The target is a DUF4258 domain-containing protein from Corynebacterium.

Target sequence: MAEQGIGPDNSVNYIAKGNPSRPPNYVAGITPHAQKRMAERGVSREQVIDAVAAPDRYLWSSENNTWNVARGNLRIAINNNAWVVTVIKLR

Starting nanobody, numbered sequentially along the chain: DVQLQASGGGSVQAGGSLRLSCVASQNIFDLYSMGWYRQVPGSQRERVALINDRIILYAGSVEGRFTISRDNAKNSIYLQMNNLKPEDSAVYYCRAVLGEAYWGQGTQVTVSS

Computed backbone of the complex, before any changes:
Amino acid sequence: MAEQGIGPDNSVNYIAKGNPSRPPNYVAGITPHAQKRMAERGVSREQVIDAVAAPDRYLWSSENNTWNVARGNLRIAINNNAWVVTVIKLR
Amino acid sequence: DVQLQASGGGSVQAGGSLRLSCVASQNIFDLYSMGWYRQVPGSQRERVALINDRIILYAGSVEGRFTISRDNAKNSIYLQMNNLKPEDSAVYYCRAVLGEAYWGQGTQVTVSS
């Protein structure tokens, strides 16, 4: 059977031998660190939700064990449990 | 590479309805998300509606009047637009995401008073 790991619902999801092929397309939570960055950079919760749901692009970061999700000038780090761990606003 | 073909635009009087269709070149189950955007000259494209396997989001200005849906068998999404208003006049674009965003050709919607 496929390797059982922590997935979006934490119950019967299979995380095949590697990382999923795409990030979660919803936000389950926002860490205190990410909330602080959002406040510092003028980024609303609605902007983060929209960006994760309909990004311009996404890419896995093995160094950080997170997905980099890009929408406009926003860069959002989200893990495989759908938690946003940081937010960067470019420009 | 995802190719998208949008259709169903046209002219209609205020209060009327139109249904937009967008056909994707591949199985829409495999897409991260799909949606409808619109643009008037001189403005940026704005999100009208998006759909993925978890959520549906609408622009506040269209909520209650527009409905996004999908038909996996036809690799298509739709936008049912009811109670149309002149401010809904725009070029409407279909968008899909798979690793990156892809856009269809625009289809013009014109709503006259």

Every structure and outcome here is a computational prediction, and none is a laboratory measurement.

The first design makes G99→Y in the binder's CDR3, where glycine hydrogen-bonds through its backbone to target Y58. Predicted binding is improved, and this becomes the incumbent. The new tyrosine rests against target Y58, while neighbouring binder L98 picks up a backbone hydrogen bond to that residue. The loop probably benefits from adding aromatic packing while keeping a polar link.

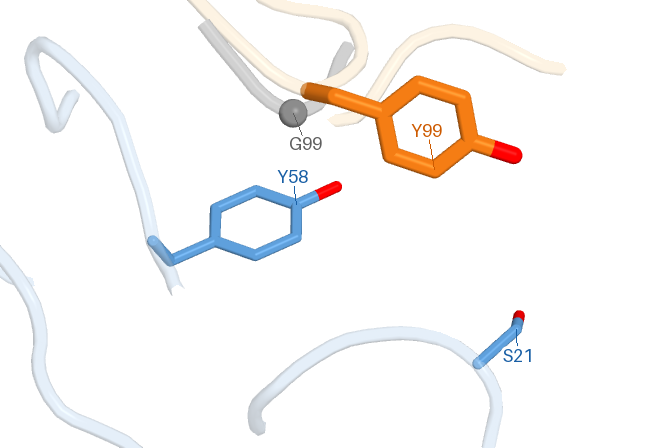
G99→Y beside target S21 and Y58, with the old residue in gray, the new one in orange and the target in blue. Each close-up shows one of several predicted models, with close polar atoms joined by dashes; the description keeps to bonds found in a majority of the models.

Next comes L98→F, at the leucine whose backbone now bonds to target Y58. The modelled interface deteriorates sharply. Phenylalanine only grazes Y58, and although new contacts form elsewhere, hydrogen bonds from binder D30 to target R22 and from binder Y37 to target R71 disappear. The rigid ring may force the binder to sit differently.

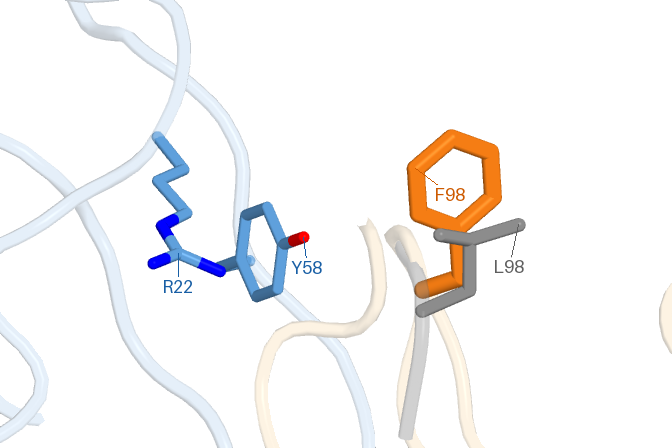
L98→F with target R22 and Y58.

L98→Q gives the same leucine, backbone-bonded to target Y58, a polar replacement. This is predicted to weaken binding. The backbone bond survives, which suggests that leucine's shape or hydrophobicity contributes something of its own.

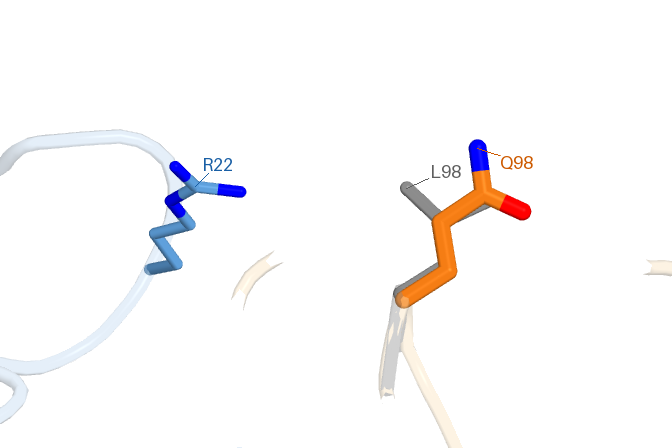
L98→Q near target R22.

E100→D shortens a CDR3 glutamate that only brushes target D56 and R57. Predicted binding is reduced. Aspartate makes equally faint contact, but binder A101 stops packing against target D56, while binder I55 regains a contact with target A53. A disturbance of the adjoining CDR3 backbone could account for the cost.

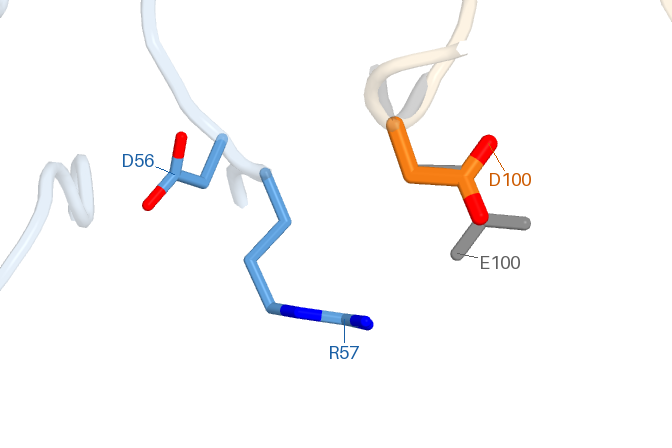
E100→D with target D56 and R57.

The next design pairs F29→K in CDR1 with R54→S in CDR2. The phenylalanine has no consistent partner on the target, and the arginine packs against and hydrogen-bonds to target Y26. The modelled interface improves, so both changes join Y99 in the incumbent. Binder K29 also lacks a steady contact. S54 still lies against target Y26 and hydrogen-bonds to target N25, a bond that binder D53 gives up, while binder N52 and I55 gain contacts with target A53. A smaller residue may let CDR2 settle closer, though neither change is tested alone.

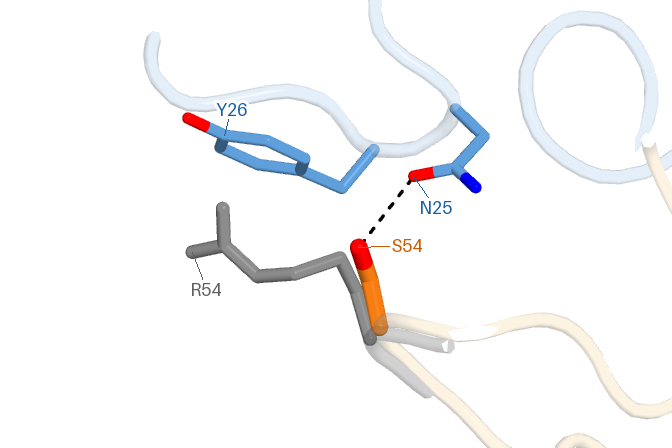
R54→S with target N25 and Y26.

S33→I and L98→S alter a serine that hydrogen-bonds to the backbone of target A53 and the leucine linked to target Y58. Predicted binding is greatly reduced, and the binder can no longer be placed reliably. Isoleucine has no hydroxyl to make serine's bond, and position 98 has already proved sensitive, so either change could be responsible.

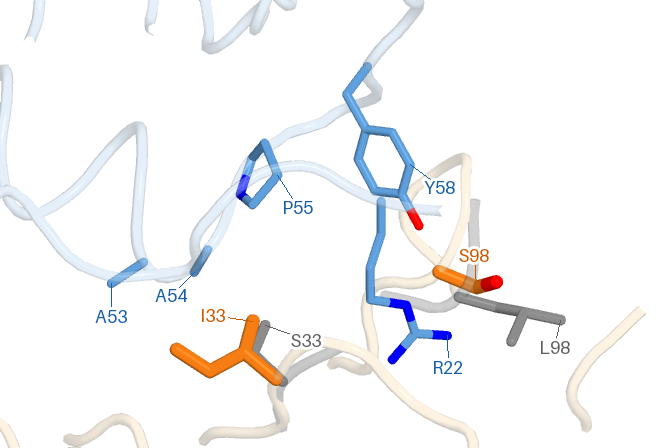
S33→I and L98→S laid onto the earlier design's pose, with target R22, A53, A54, P55 and Y58.

N52→I comes together with R95→M. Binder N52 lies against target N25 and bonds to the backbone of target N25 and A53. Binder R95 bonds to the backbone of target A54 and P55 and forms a salt bridge with target D56, although it sits near the like-charged target R71. The pair is predicted to weaken binding severely. No dependable bound arrangement emerges, plausibly because hydrophobic side chains leave those backbone groups and the aspartate without partners.

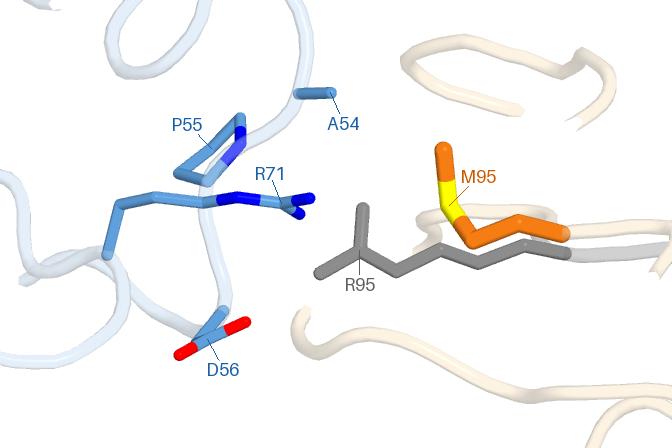
R95→M with target A54, P55, D56 and R71.

Another design combines I55→L, at a residue resting on target A53, with Y99→G, which removes the ring lying against target Y58. Predicted binding is essentially unchanged, and the incumbent stays. Binder L55 hardly reaches A53. Glycine restores its own backbone bonding to Y58, while binder L98 loses its bond and binder Y37 stops packing against target R71. CDR3 seems to have alternative ways of holding Y58, although the paired change obscures the effect of the reversion itself.

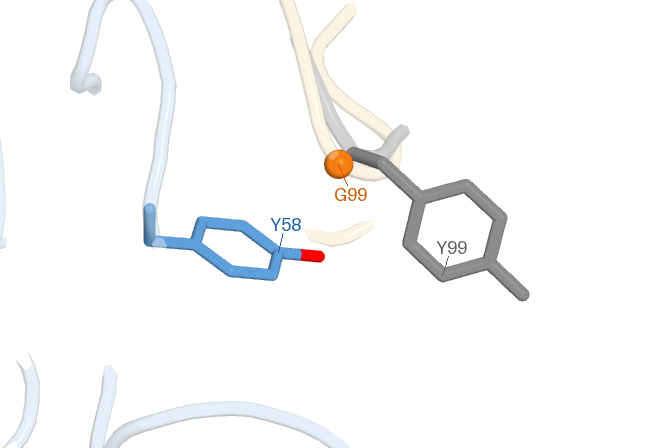
Y99→G beside target Y58.

L31→T changes a CDR1 leucine that, in the incumbent, only skims target R22. The modelled interface deteriorates. Threonine skims R22 in the same way, so the contacts offer no explanation.

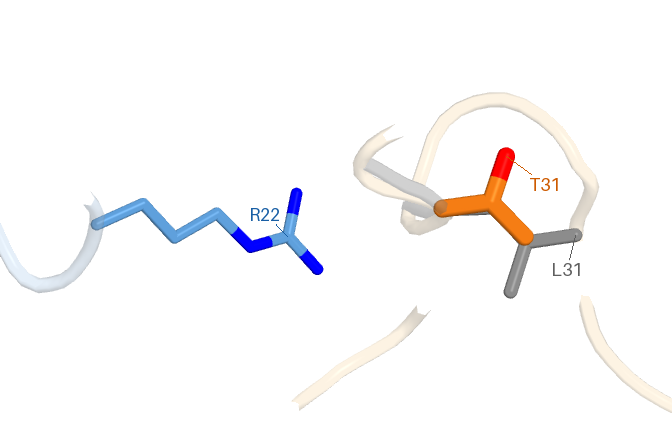
L31→T beside target R22.

L57→F and L98→W enlarge two binder leucines, the first resting on target I49 and the second backbone-bonded to target Y58. Predicted binding is much reduced, with no trustworthy placement of the binder. Crowding is possible at either site. The result fits a preference for leucine at 98, but says little about 57 alone.

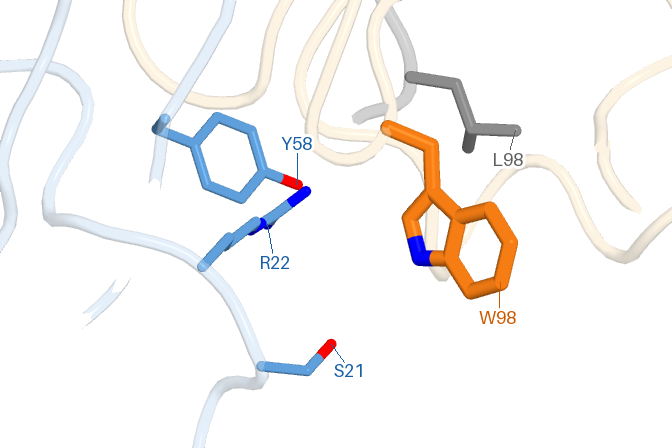
L98→W with target S21, R22 and Y58.

Y32→P replaces a CDR1 tyrosine that nestles among target R22, P23, N25, P55 and Y58 and hydrogen-bonds to the backbone of target P24 and V52. The modelled interface deteriorates drastically, leaving the binding mode uncertain. Proline offers neither the aromatic surface nor the hydroxyl, and it may also distort the loop.

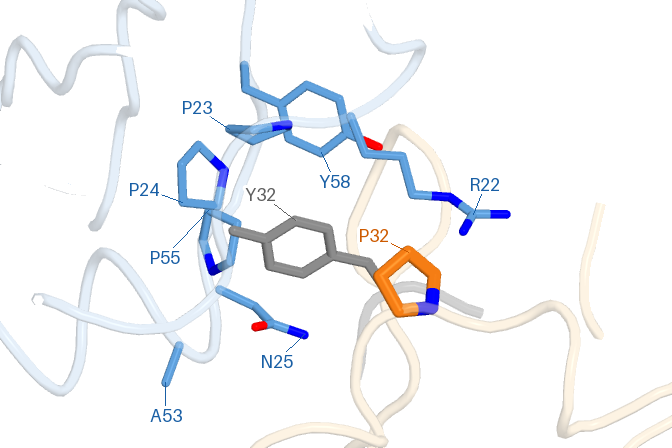
Y32→P with target R22, P23, P24, N25, A53, P55 and Y58.

Y32→T with N52→G shrinks both that tyrosine, set between the target's loops, and the asparagine bonded to target N25 and A53. A large weakening of binding is predicted. Threonine keeps only the packing against target P55 and Y58, and glycine scarcely meets N25. Contacts around target R22 reshuffle, and binder Y37 lets go of target R71. These small residues probably cannot reach the backbone groups that their predecessors held.

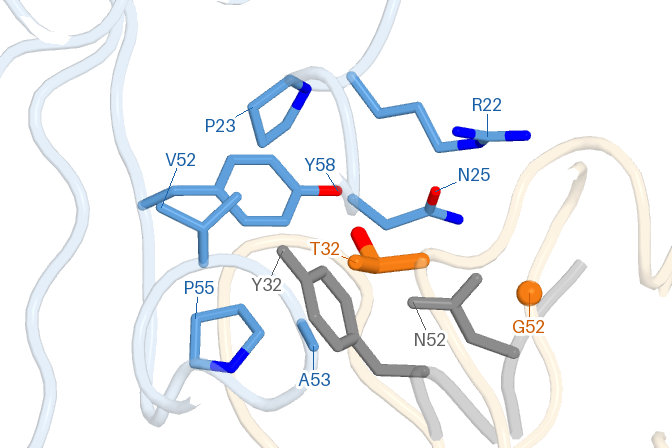
Y32→T and N52→G with target R22, P23, N25, V52, A53, P55 and Y58.

N52→H and R95→V revisit the asparagine bonded to target N25 and A53 and the arginine that engages target A54, P55 and D56. Predicted binding is strongly reduced, and the complex has no well-defined arrangement. Valine cannot supply arginine's charge or hydrogen bonds, and histidine, though polar, may fit poorly in asparagine's space. Their shares of the loss cannot be separated.

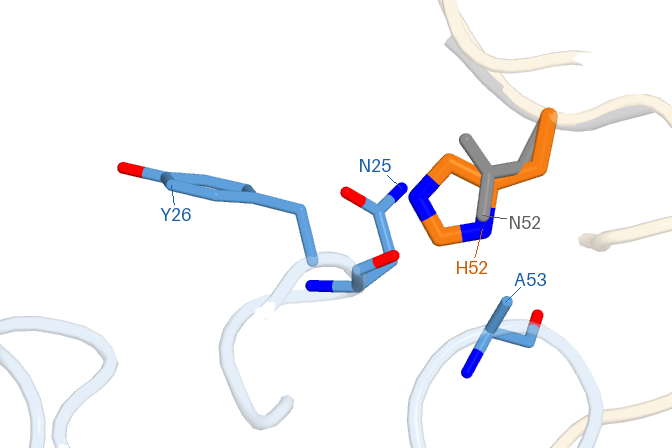
N52→H laid onto the earlier design's pose, with target N25, Y26 and A53.

L31→I swaps the leucine in light contact with target R22 for its isomer. The modelled interface deteriorates markedly. Isoleucine touches R22 just as lightly, so again the contacts do not explain the result. Both threonine and isoleucine branch at the beta carbon, which might strain the backbone next to binder Y32.

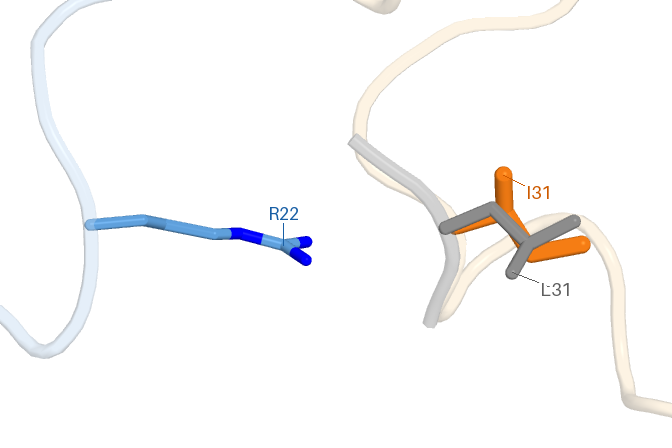
L31→I beside target R22.

Y32→E puts an acid in place of the tyrosine that lies against target R22, P23, N25, P55 and Y58 and bonds to target P24 and V52. This is predicted to weaken binding greatly, and no reliable placement is found. Despite the nearby arginine, a pocket lined with prolines and backbone carbonyls probably suits a neutral aromatic hydrogen-bond donor much better than a carboxylate.

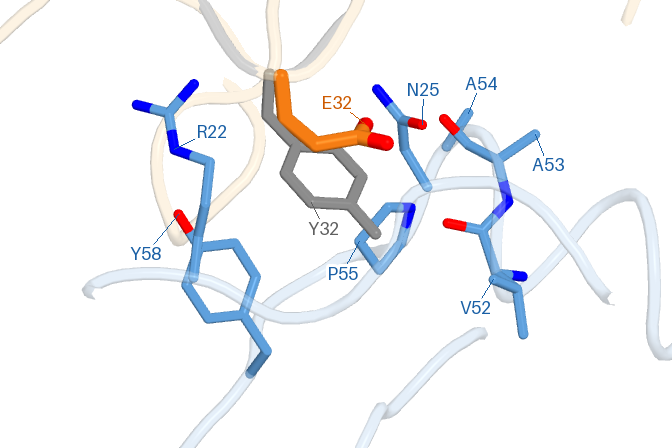
Y32→E laid onto the earlier design's pose, with target R22, N25, V52, A53, A54, P55 and Y58.

L50→V and Y99→H change a CDR2 leucine resting on target A53 and the tyrosine lying against target Y58. Predicted binding is improved, making this the incumbent. Valine contacts both target A53 and A54, histidine only brushes target R57 and Y58, and binder N52 loses its bond to A53. Compact valine may fit the alanine patch better, but the gain cannot be assigned to either change. Close aromatic packing at 99 appears dispensable in this setting.

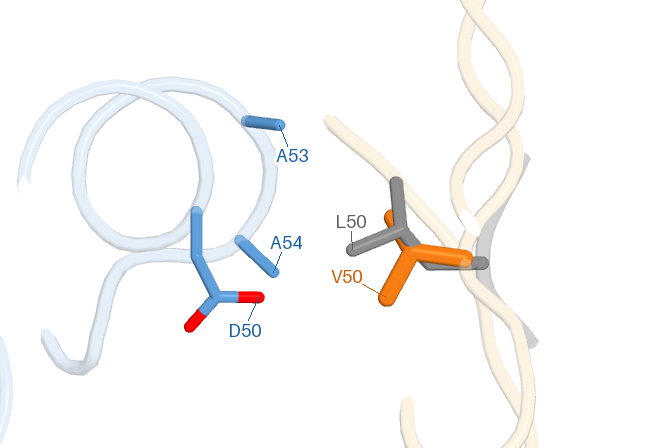
L50→V with target D50, A53 and A54.

That incumbent is the best design overall. It carries F29→K, L50→V, R54→S and G99→H relative to the start, its interface is modelled with confidence, and its predicted binding is greatly improved.

Final sequence: DVQLQASGGGSVQAGGSLRLSCVASQNIKDLYSMGWYRQVPGSQRERVAVINDSIILYAGSVEGRFTISRDNAKNSIYLQMNNLKPEDSAVYYCRAVLHEAYWGQGTQVTVSS

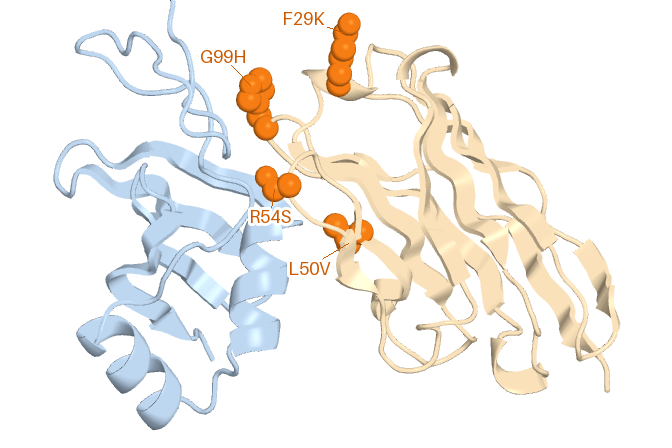
The final complex, with the target in pale blue, the binder in pale orange and side chains that differ from the start as orange spheres.

Against this target, the predictions favor a binder that satisfies exposed backbone groups and covers small hydrophobic patches. The clearest preference is for tyrosine at binder 32, bridging the target's R22–N25 loop and the stretch from V52 to Y58. Around it, they favor small polar residues at binder 33 and 52, serine and asparagine, for the backbone of target A53 and N25, and arginine at 95 for target A54, P55 and D56, although the evidence for these three comes from paired changes. In CDR3, leucine is preferred at 98, with its backbone bonded to target Y58.

Compact residues at binder 50 and 54, facing the target's alanines and its N25 and Y26, accompany predicted gains, and position 99 accommodates quite different residues. The final model also has binder R47 salt-bridged to target E46 and D50, Y37 bonded to target R71 and A101 against target D56, though none of these is varied. The predictions argue against replacing binder Y32 or L98, making the polar anchors hydrophobic, putting threonine or isoleucine at 31, or shortening E100, even though those last two positions hardly contact the target when tested.